User: The target is the bacterial toxin RelE: MSIMTLLPRFVEFVFLPSFERTAEGVLSESDIRELECTLLENPREGPVMRGTGGVRKARAAIEGRGKSGSARVIYLYVEARAKIYFLLCFPKNEQANLTPEQTRRIRMLVAQLEAEE
The starting nanobody is: QVQLQESGGGLVQAGGSLRLSCTTSGFTYRFDEFSWFRQAPGEEREFVGAIMWGSSITDYADSVKGRFTISRDNAKNTFYLQMNSLKTEDTAVYYCARGVLSFRASDNDVWGQGTQVTVSS

The predicted pose of the binder on its target:
């Protein structure tokens, strides 16, 4: 019996080039898998970031780093298509909030992703 | 994959106008961002503006808003930077680039070769 048959929903995870670029050297494959499991349970786990058109931030634990090992993951959940897009990753202490420029460009990207079929 | 080539640079007097072109080739995705960056001597490359390929939505650096316009022509696989009301501080090598969420030069994965724009007083 597969553990996946016990989950209430299925979601496709999409890793954009921006996430792959920023997560390199920060999150391992197993760290990302743990975050995926968390978001499958609750896709709206992370709070919405103001001005982004619905982008959320989540904490990803970094295995082997003790209590202080985490990174912030910026993601968009598109419920209508059952997709979670991973957009960006920041080490825990690198950046607390998006800059106005980042927010604007993320909003542009969100509009494009939500228009995707 | 994607290859980019700029053209249209040259010498222009302050207050004048110039249009740069960037021809794209290869496969493009709807979420690709095509952008213009510029680099003055002794400076880092600076973001000028971008266009989202799928939606044609644009964004600009504050220093060029109202003076520069980005557009595209899908039939020619080309996007443009229309530069009006040029100032001497606009003198730089202009590059077109592709990426996703690209604010700094290091965020882009494809670059053109650059075209010189010189604005004289």
């Amino acid at each position: 019996m597969s553990i996946m048959t016990l989950l209430p929903r299925f979601v496709e995870f999409v890793f954009l080039p921006s996430f792959e670029r920023t997560a390199e050297g920060v999150l391992s494959e197993s760290d990302i898998r743990e975050l995926e499991c968390t978001l499958l349970e609750n896709p709206r786990e992370g709070p919405v970031m103001r001005g982004t058109g619905g982008v959320r931030k989540a904490r990803a634990a970094i295995e082997g780093r003790g209590k202080s090992g985490s990174a912030r993951v910026i993601y968009l959940y598109v419920e209508a298509r059952a997709k979670i897009y991973f957009l960006l990753c920041f080490p825990k202490n690198e950046q607390a909030n998006l800059t106005p420029e980042q927010t604007r460009r993320i909003r542009m990207l969100v509009a494009q992703l939500e228009a995707e079929e | 994959q994607v290859q980019l080539q700029e053209s249209g640079g040259g010498l222009v007097q302050a207050g004048g106008s110039l249009r740069l072109s960037c021809t794209t080739s290869g496969f493009t995705y709807r979420f690709d961002e095509f952008s213009w960056f510029r680099q003055a001597p002794g400076e880092e490359r600076e973001f000028v503006g971008a266009i989202m390929w799928g939606s044609s939505i644009t964004d600009y650096a504050d220093s060029v808003k109202g003076r520069f316009t980005i557009s595209r022509d899908n039939a020619k696989n080309t996007f443009y930077l229309q530069m009006n009301s040029l100032k001497t501080e606009d003198t730089a090598v202009y590059y077109c680039a592709r990426g996703v969420l690209s604010f700094r030069a290091s965020d882009n994965d494809v670059w053109g070769q650059g075209t010189q724009v010189t604005v004289s007083s």
Where do they meet?

Advisor: Mainly along RelE's C-terminal helix, at R104, R105, M108, L109 and Q112, with the binder's CDR3 also reaching RelE's S18, R21 and L88. Numbering is sequential along each chain. Every structure, gain, loss and tie here is computed rather than measured.

User: With binder swaps I57V and D107E, is binding tightened or loosened?

Advisor: Seemingly neither, by prediction, so the start remains the running best. In CDR2, the smaller V57 still rests against RelE's M108. In CDR3, E107 keeps a backbone hydrogen bond to RelE's R21 but loses the salt bridge.

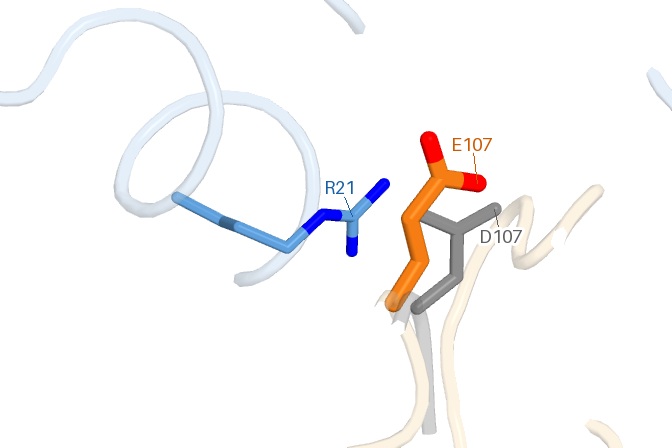
D107E beside RelE's R21, with the old side chain gray, the new one orange and the target blue. In every panel, a dashed line is a polar contact in that particular model; the text counts only contacts that most of the models share.

User: What's the binding verdict on R30L with T58V?

Advisor: Unfavorable: weaker predicted binding. CDR1's R30 lay against RelE's Q112, and CDR2's T58 grazed RelE's M108. Both swaps remove polar groups, but the variant cannot be placed reliably, so its contacts are unknown.

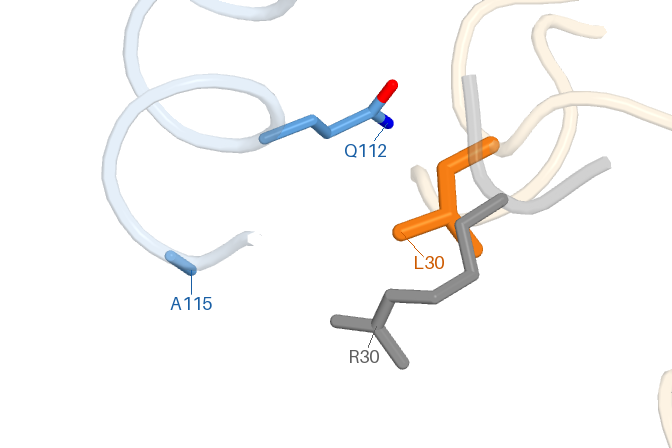
R30L with RelE's Q112 and A115.

User: What's the likely effect of D59E with F103L?

Advisor: A predicted gain in binding, making this the running best. The pose shifts. CDR2's longer E59 forms its salt bridge with RelE's R107 instead of R104. CDR3's F103 lay against RelE's E101, Q102 and R105; leucine meets RelE's T22 and F90, with a backbone hydrogen bond to Q102. The binder's F31 also gains RelE's L109 and Q112. Either swap could be responsible.

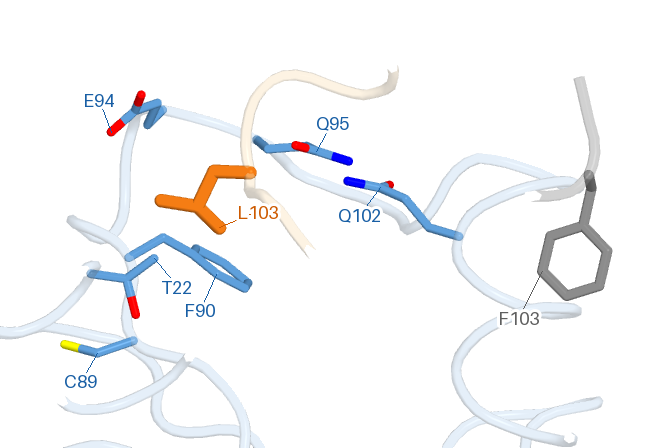
F103L near RelE's T22, F90 and Q102, with the old binder overlaid on the new pose.

User: Do E59M and R104Y give better affinity than the running best has?

Advisor: No, far poorer predicted affinity, with no dependable pose. The binder's E59 paired with RelE's R107, and its own R104, in CDR3, with RelE's E94. Neutral replacements cannot form those salt bridges, which may contribute.

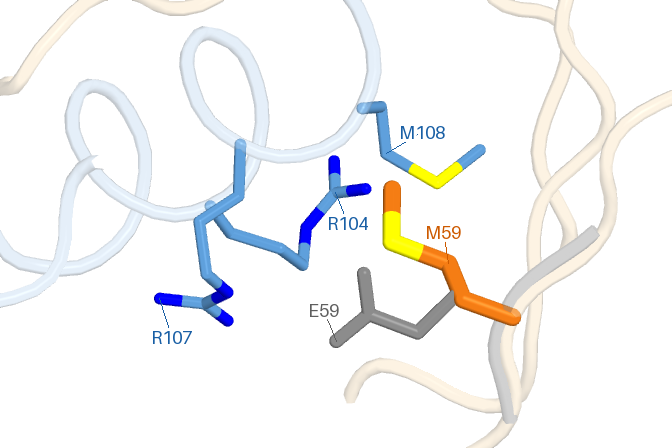
E59M overlaid on the earlier pose, near RelE's R104, R107 and M108.

User: With E33D and G54S, is binding tightened or loosened?

Advisor: Greatly loosened, the prediction says, and the placement is uncertain. CDR1's E33 bridged to RelE's R104 and R105, while CDR2's G54 skimmed RelE's Q112. Aspartate may fall short, or serine may restrict the loop.

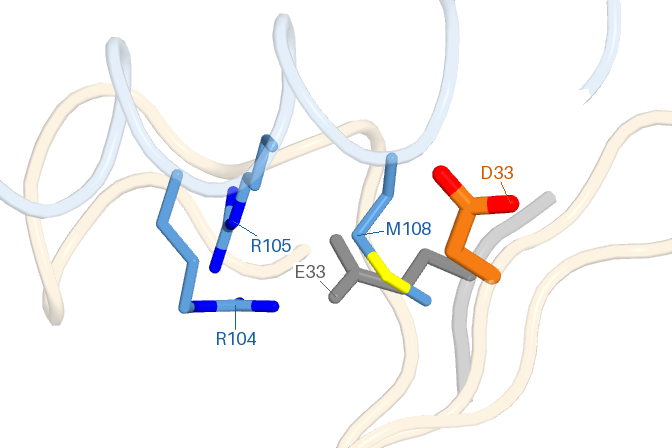
E33D overlaid on the earlier pose, near RelE's R104 and R105.

User: What's the verdict on T58I with L101I?

Advisor: Unfavorable: weaker computed binding. Binder position 58 still only brushes RelE's M108. In CDR3, I101 keeps RelE's L88 and I106 and adds L109, but loses S18 and the backbone hydrogen bond to R21. Branching nearer the backbone may fit less well. The binder's D109 also approaches RelE's like-charged E101.

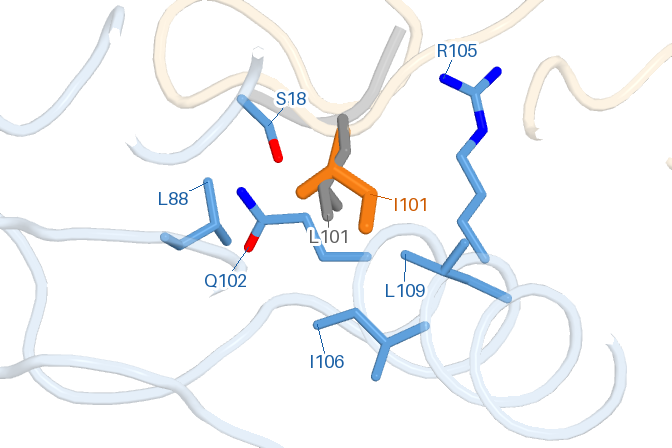
L101I among RelE's S18, L88, I106 and L109.

User: What's the likely effect of E33T with L101T?

Advisor: A loss in binding is expected. The binder's T33 hydrogen-bonds to RelE's R105 in place of the salt bridges. Its T101 hydrogen-bonds to RelE's S18 and R21 but leaves L88 and I106, perhaps being too small and polar for them. The binder's D109 also loses its salt bridge to RelE's R105.

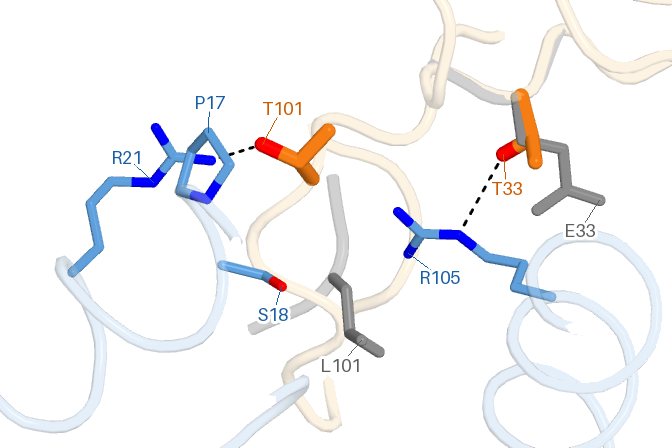
L101T and E33T near RelE's S18, R21 and R105, with the old binder overlaid on the new pose.

User: Do R30N and L103Y improve affinity over the running best?

Advisor: No, modelled affinity is far poorer, and no clear pose emerges. The binder's R30 had a salt bridge with RelE's E116, which asparagine cannot make. Tyrosine may also crowd leucine's spot beside RelE's T22 and F90.

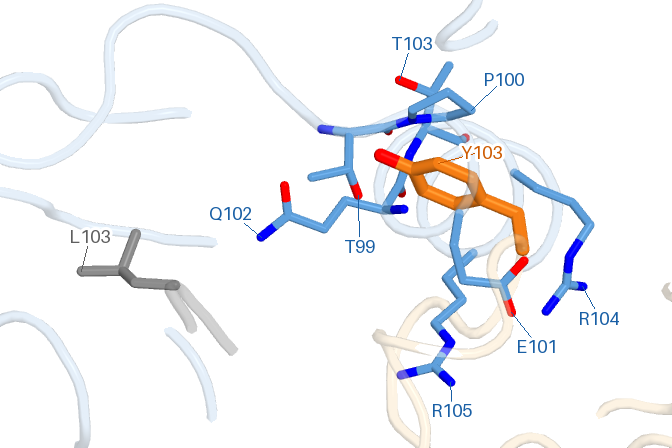
L103Y overlaid on the earlier pose, with RelE's T99 through R105.

User: Do M52H and E59L tighten or loosen binding?

Advisor: They loosen it sharply, by prediction, leaving the pose unresolved. CDR2's M52 nestled against RelE's M108, L109 and Q112, a largely greasy patch that may suit polar histidine poorly. Leucine at binder position 59 cannot pair with RelE's R107.

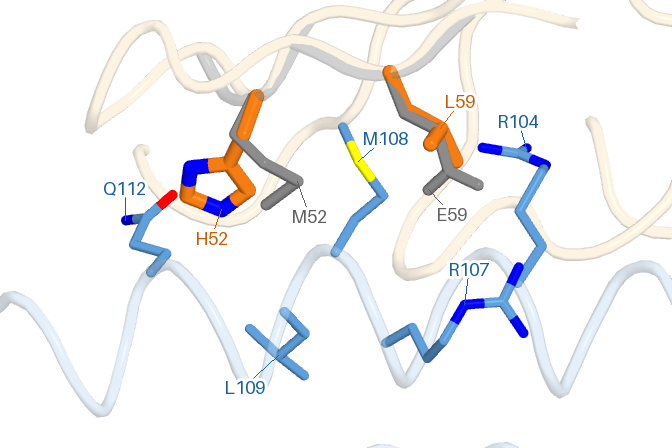
E59L and M52H overlaid on the earlier pose, near RelE's R107, M108 and Q112.

User: What's the verdict on A50V with L103D?

Advisor: Unfavorable: much weaker predicted binding, without a trustworthy pose. CDR2's A50 lightly touched RelE's R104 and M108, where valine may lack room. Aspartate would put a charge where leucine met RelE's nonpolar F90.

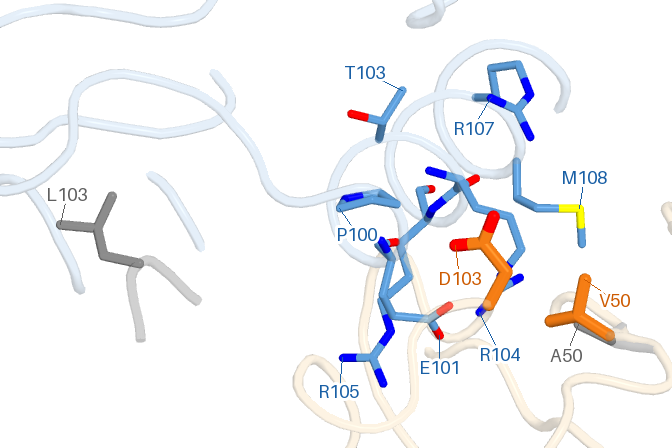
L103D and A50V overlaid on the earlier pose, with RelE's E101, R104 and M108.

User: What's the likely effect of R30K with G54N?

Advisor: A large predicted loss, with no reliable placement. Lysine keeps the charge that paired with RelE's E116, so perhaps arginine's shape matters, or the binder needs glycine's flexibility beside RelE's Q112.

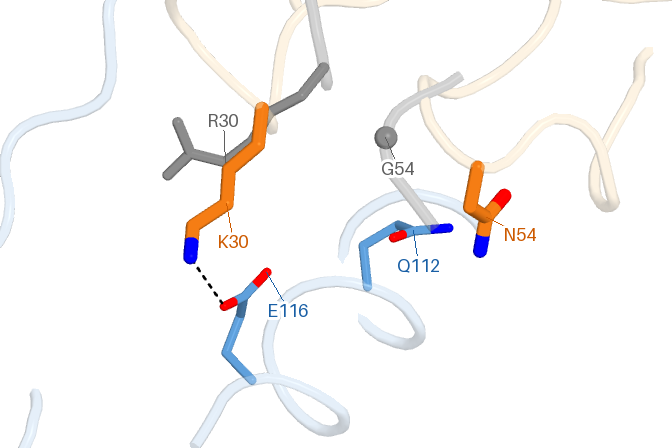
R30K and G54N with RelE's Q112 and E116.

User: Do F31Y and E33Q give better affinity than the running best has?

Advisor: Yes, better predicted affinity, and both carry forward. CDR1's Y31 keeps the ring's contacts with RelE's L16, L109, Q112 and L113 and adds a hydrogen bond to E116. The binder's Q33 trades its salt bridges for a hydrogen bond to the backbone of RelE's R105 and packing against R105 and M108. Either may help.

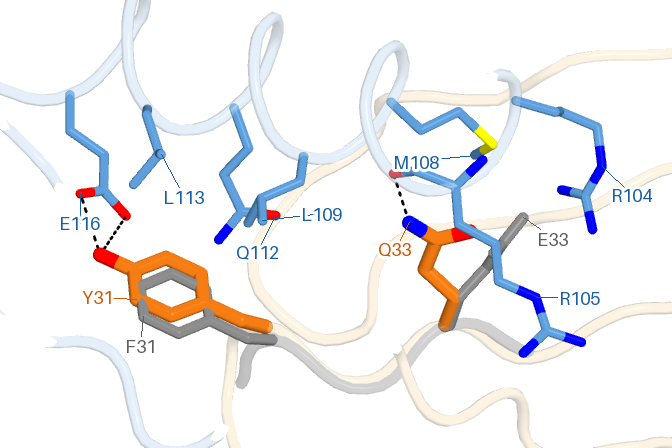
F31Y and E33Q with RelE's R105, M108, L109 and E116.

User: With T58M and L103S, is binding tightened or loosened?

Advisor: Loosened, by the look of the prediction. The binder's M58, like threonine, hardly reaches RelE's M108. Its S103 only grazes RelE's T22, F90 and Q102, so leucine's packing and backbone hydrogen bond are plausibly missed.

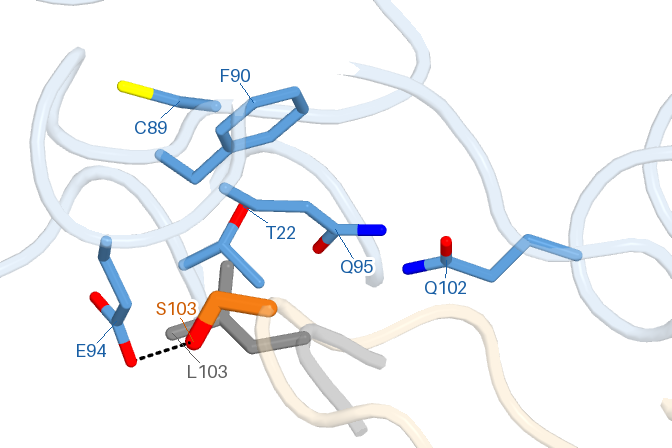
L103S near RelE's T22, F90 and Q102.

User: What's the verdict on F34I with S102G?

Advisor: Favorable: stronger computed binding, and a new running best. CDR1's position 34 has no lasting target contact either way, and CDR3's G102 keeps serine's backbone hydrogen bond to RelE's Q102. The contacts don't explain the gain.

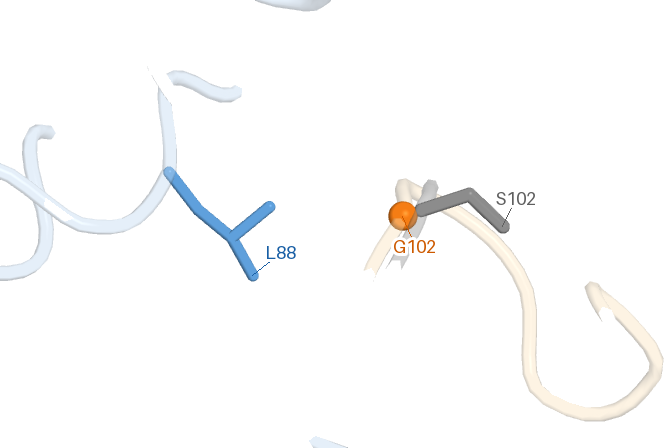
S102G with RelE's L88.

User: What's the likely effect of Q33E with I57V?

Advisor: A large predicted loss. The binder's E33 regains salt bridges to RelE's R104 and R105 but gives up glutamine's hydrogen bonds and packing. Binder position 57 keeps RelE's A111 while trading Q112 for M108, which the binder's A50 no longer presses against. I57V seemed tolerated earlier, hinting that glutamine matters, but that was in another pose and with another swap.

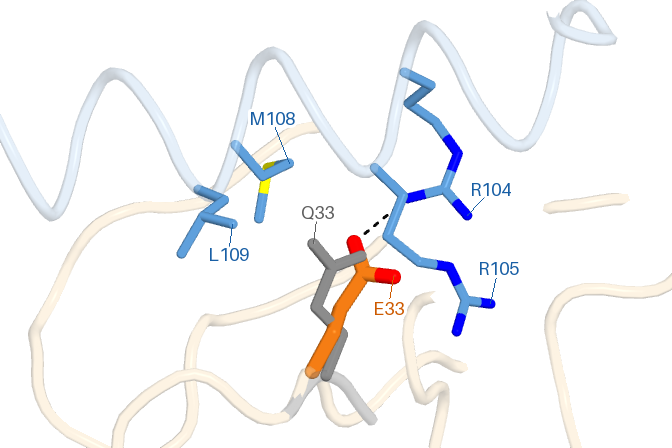
Q33E near RelE's R104, R105 and M108.

User: Do W53Y and R104P improve affinity over the running best?

Advisor: Yes, modelled affinity is better, and both are kept. CDR2's position 53 makes no consistent target contact before or after. The binder's R104 by now only skimmed RelE's E94, Q95 and Q102, and proline brushes just Q102. The binder's S55 gains packing against RelE's Q112. Proline might steady CDR3, though the contacts explain little.

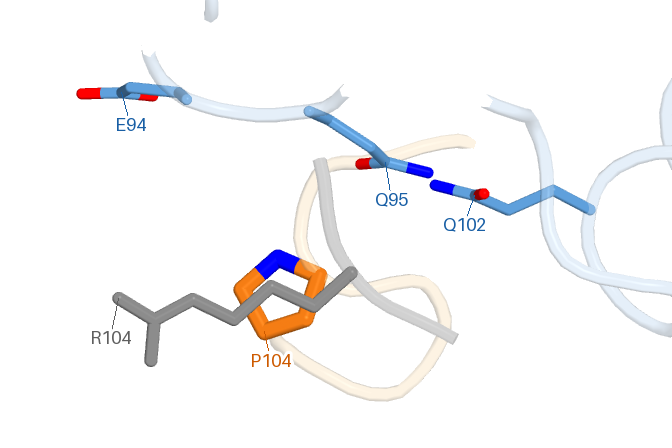
R104P with RelE's E94, Q95 and Q102.

User: Which design is best overall?

Advisor: That latest variant, predicted to bind far better than the start, with a confidently modelled interface. It carries F31Y, E33Q, F34I, W53Y, D59E, S102G, F103L and R104P.
Its sequence is: QVQLQESGGGLVQAGGSLRLSCTTSGFTYRYDQISWFRQAPGEEREFVGAIMYGSSITEYADSVKGRFTISRDNAKNTFYLQMNSLKTEDTAVYYCARGVLGLPASDNDVWGQGTQVTVSS

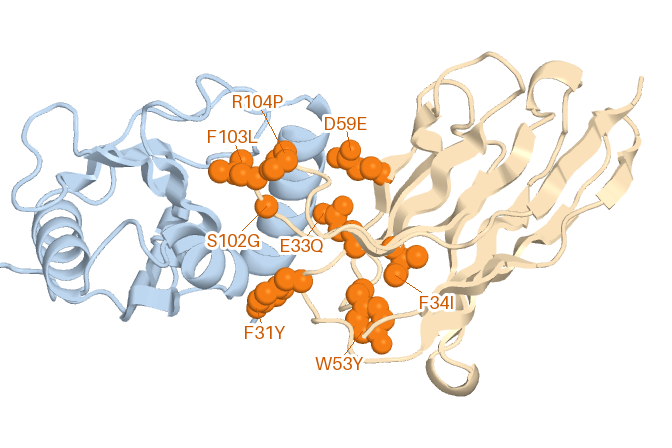
The final complex, with RelE pale blue, the binder pale orange and side chains that differ from the start as orange spheres.

User: What does this target want from a binder?

Advisor: The predictions favor nonpolar packing: binder Y31 and M52 around RelE's L109, binder L101 against RelE's L88 and I106, and binder L103 against RelE's F90. Around these they favor matched charges, with binder R30, E59 and D109 pairing with RelE's E116, R107 and R105 respectively. Binder position 33 appears to prefer glutamine's packing and hydrogen bonds to an acid, despite the arginines nearby.

Because the swaps came in pairs, individual preferences are inferences. On the binder, the predictions argue against polar residues at 52 or 103, isoleucine or threonine at 101, nonpolar residues at 59, and replacing R30 or G54.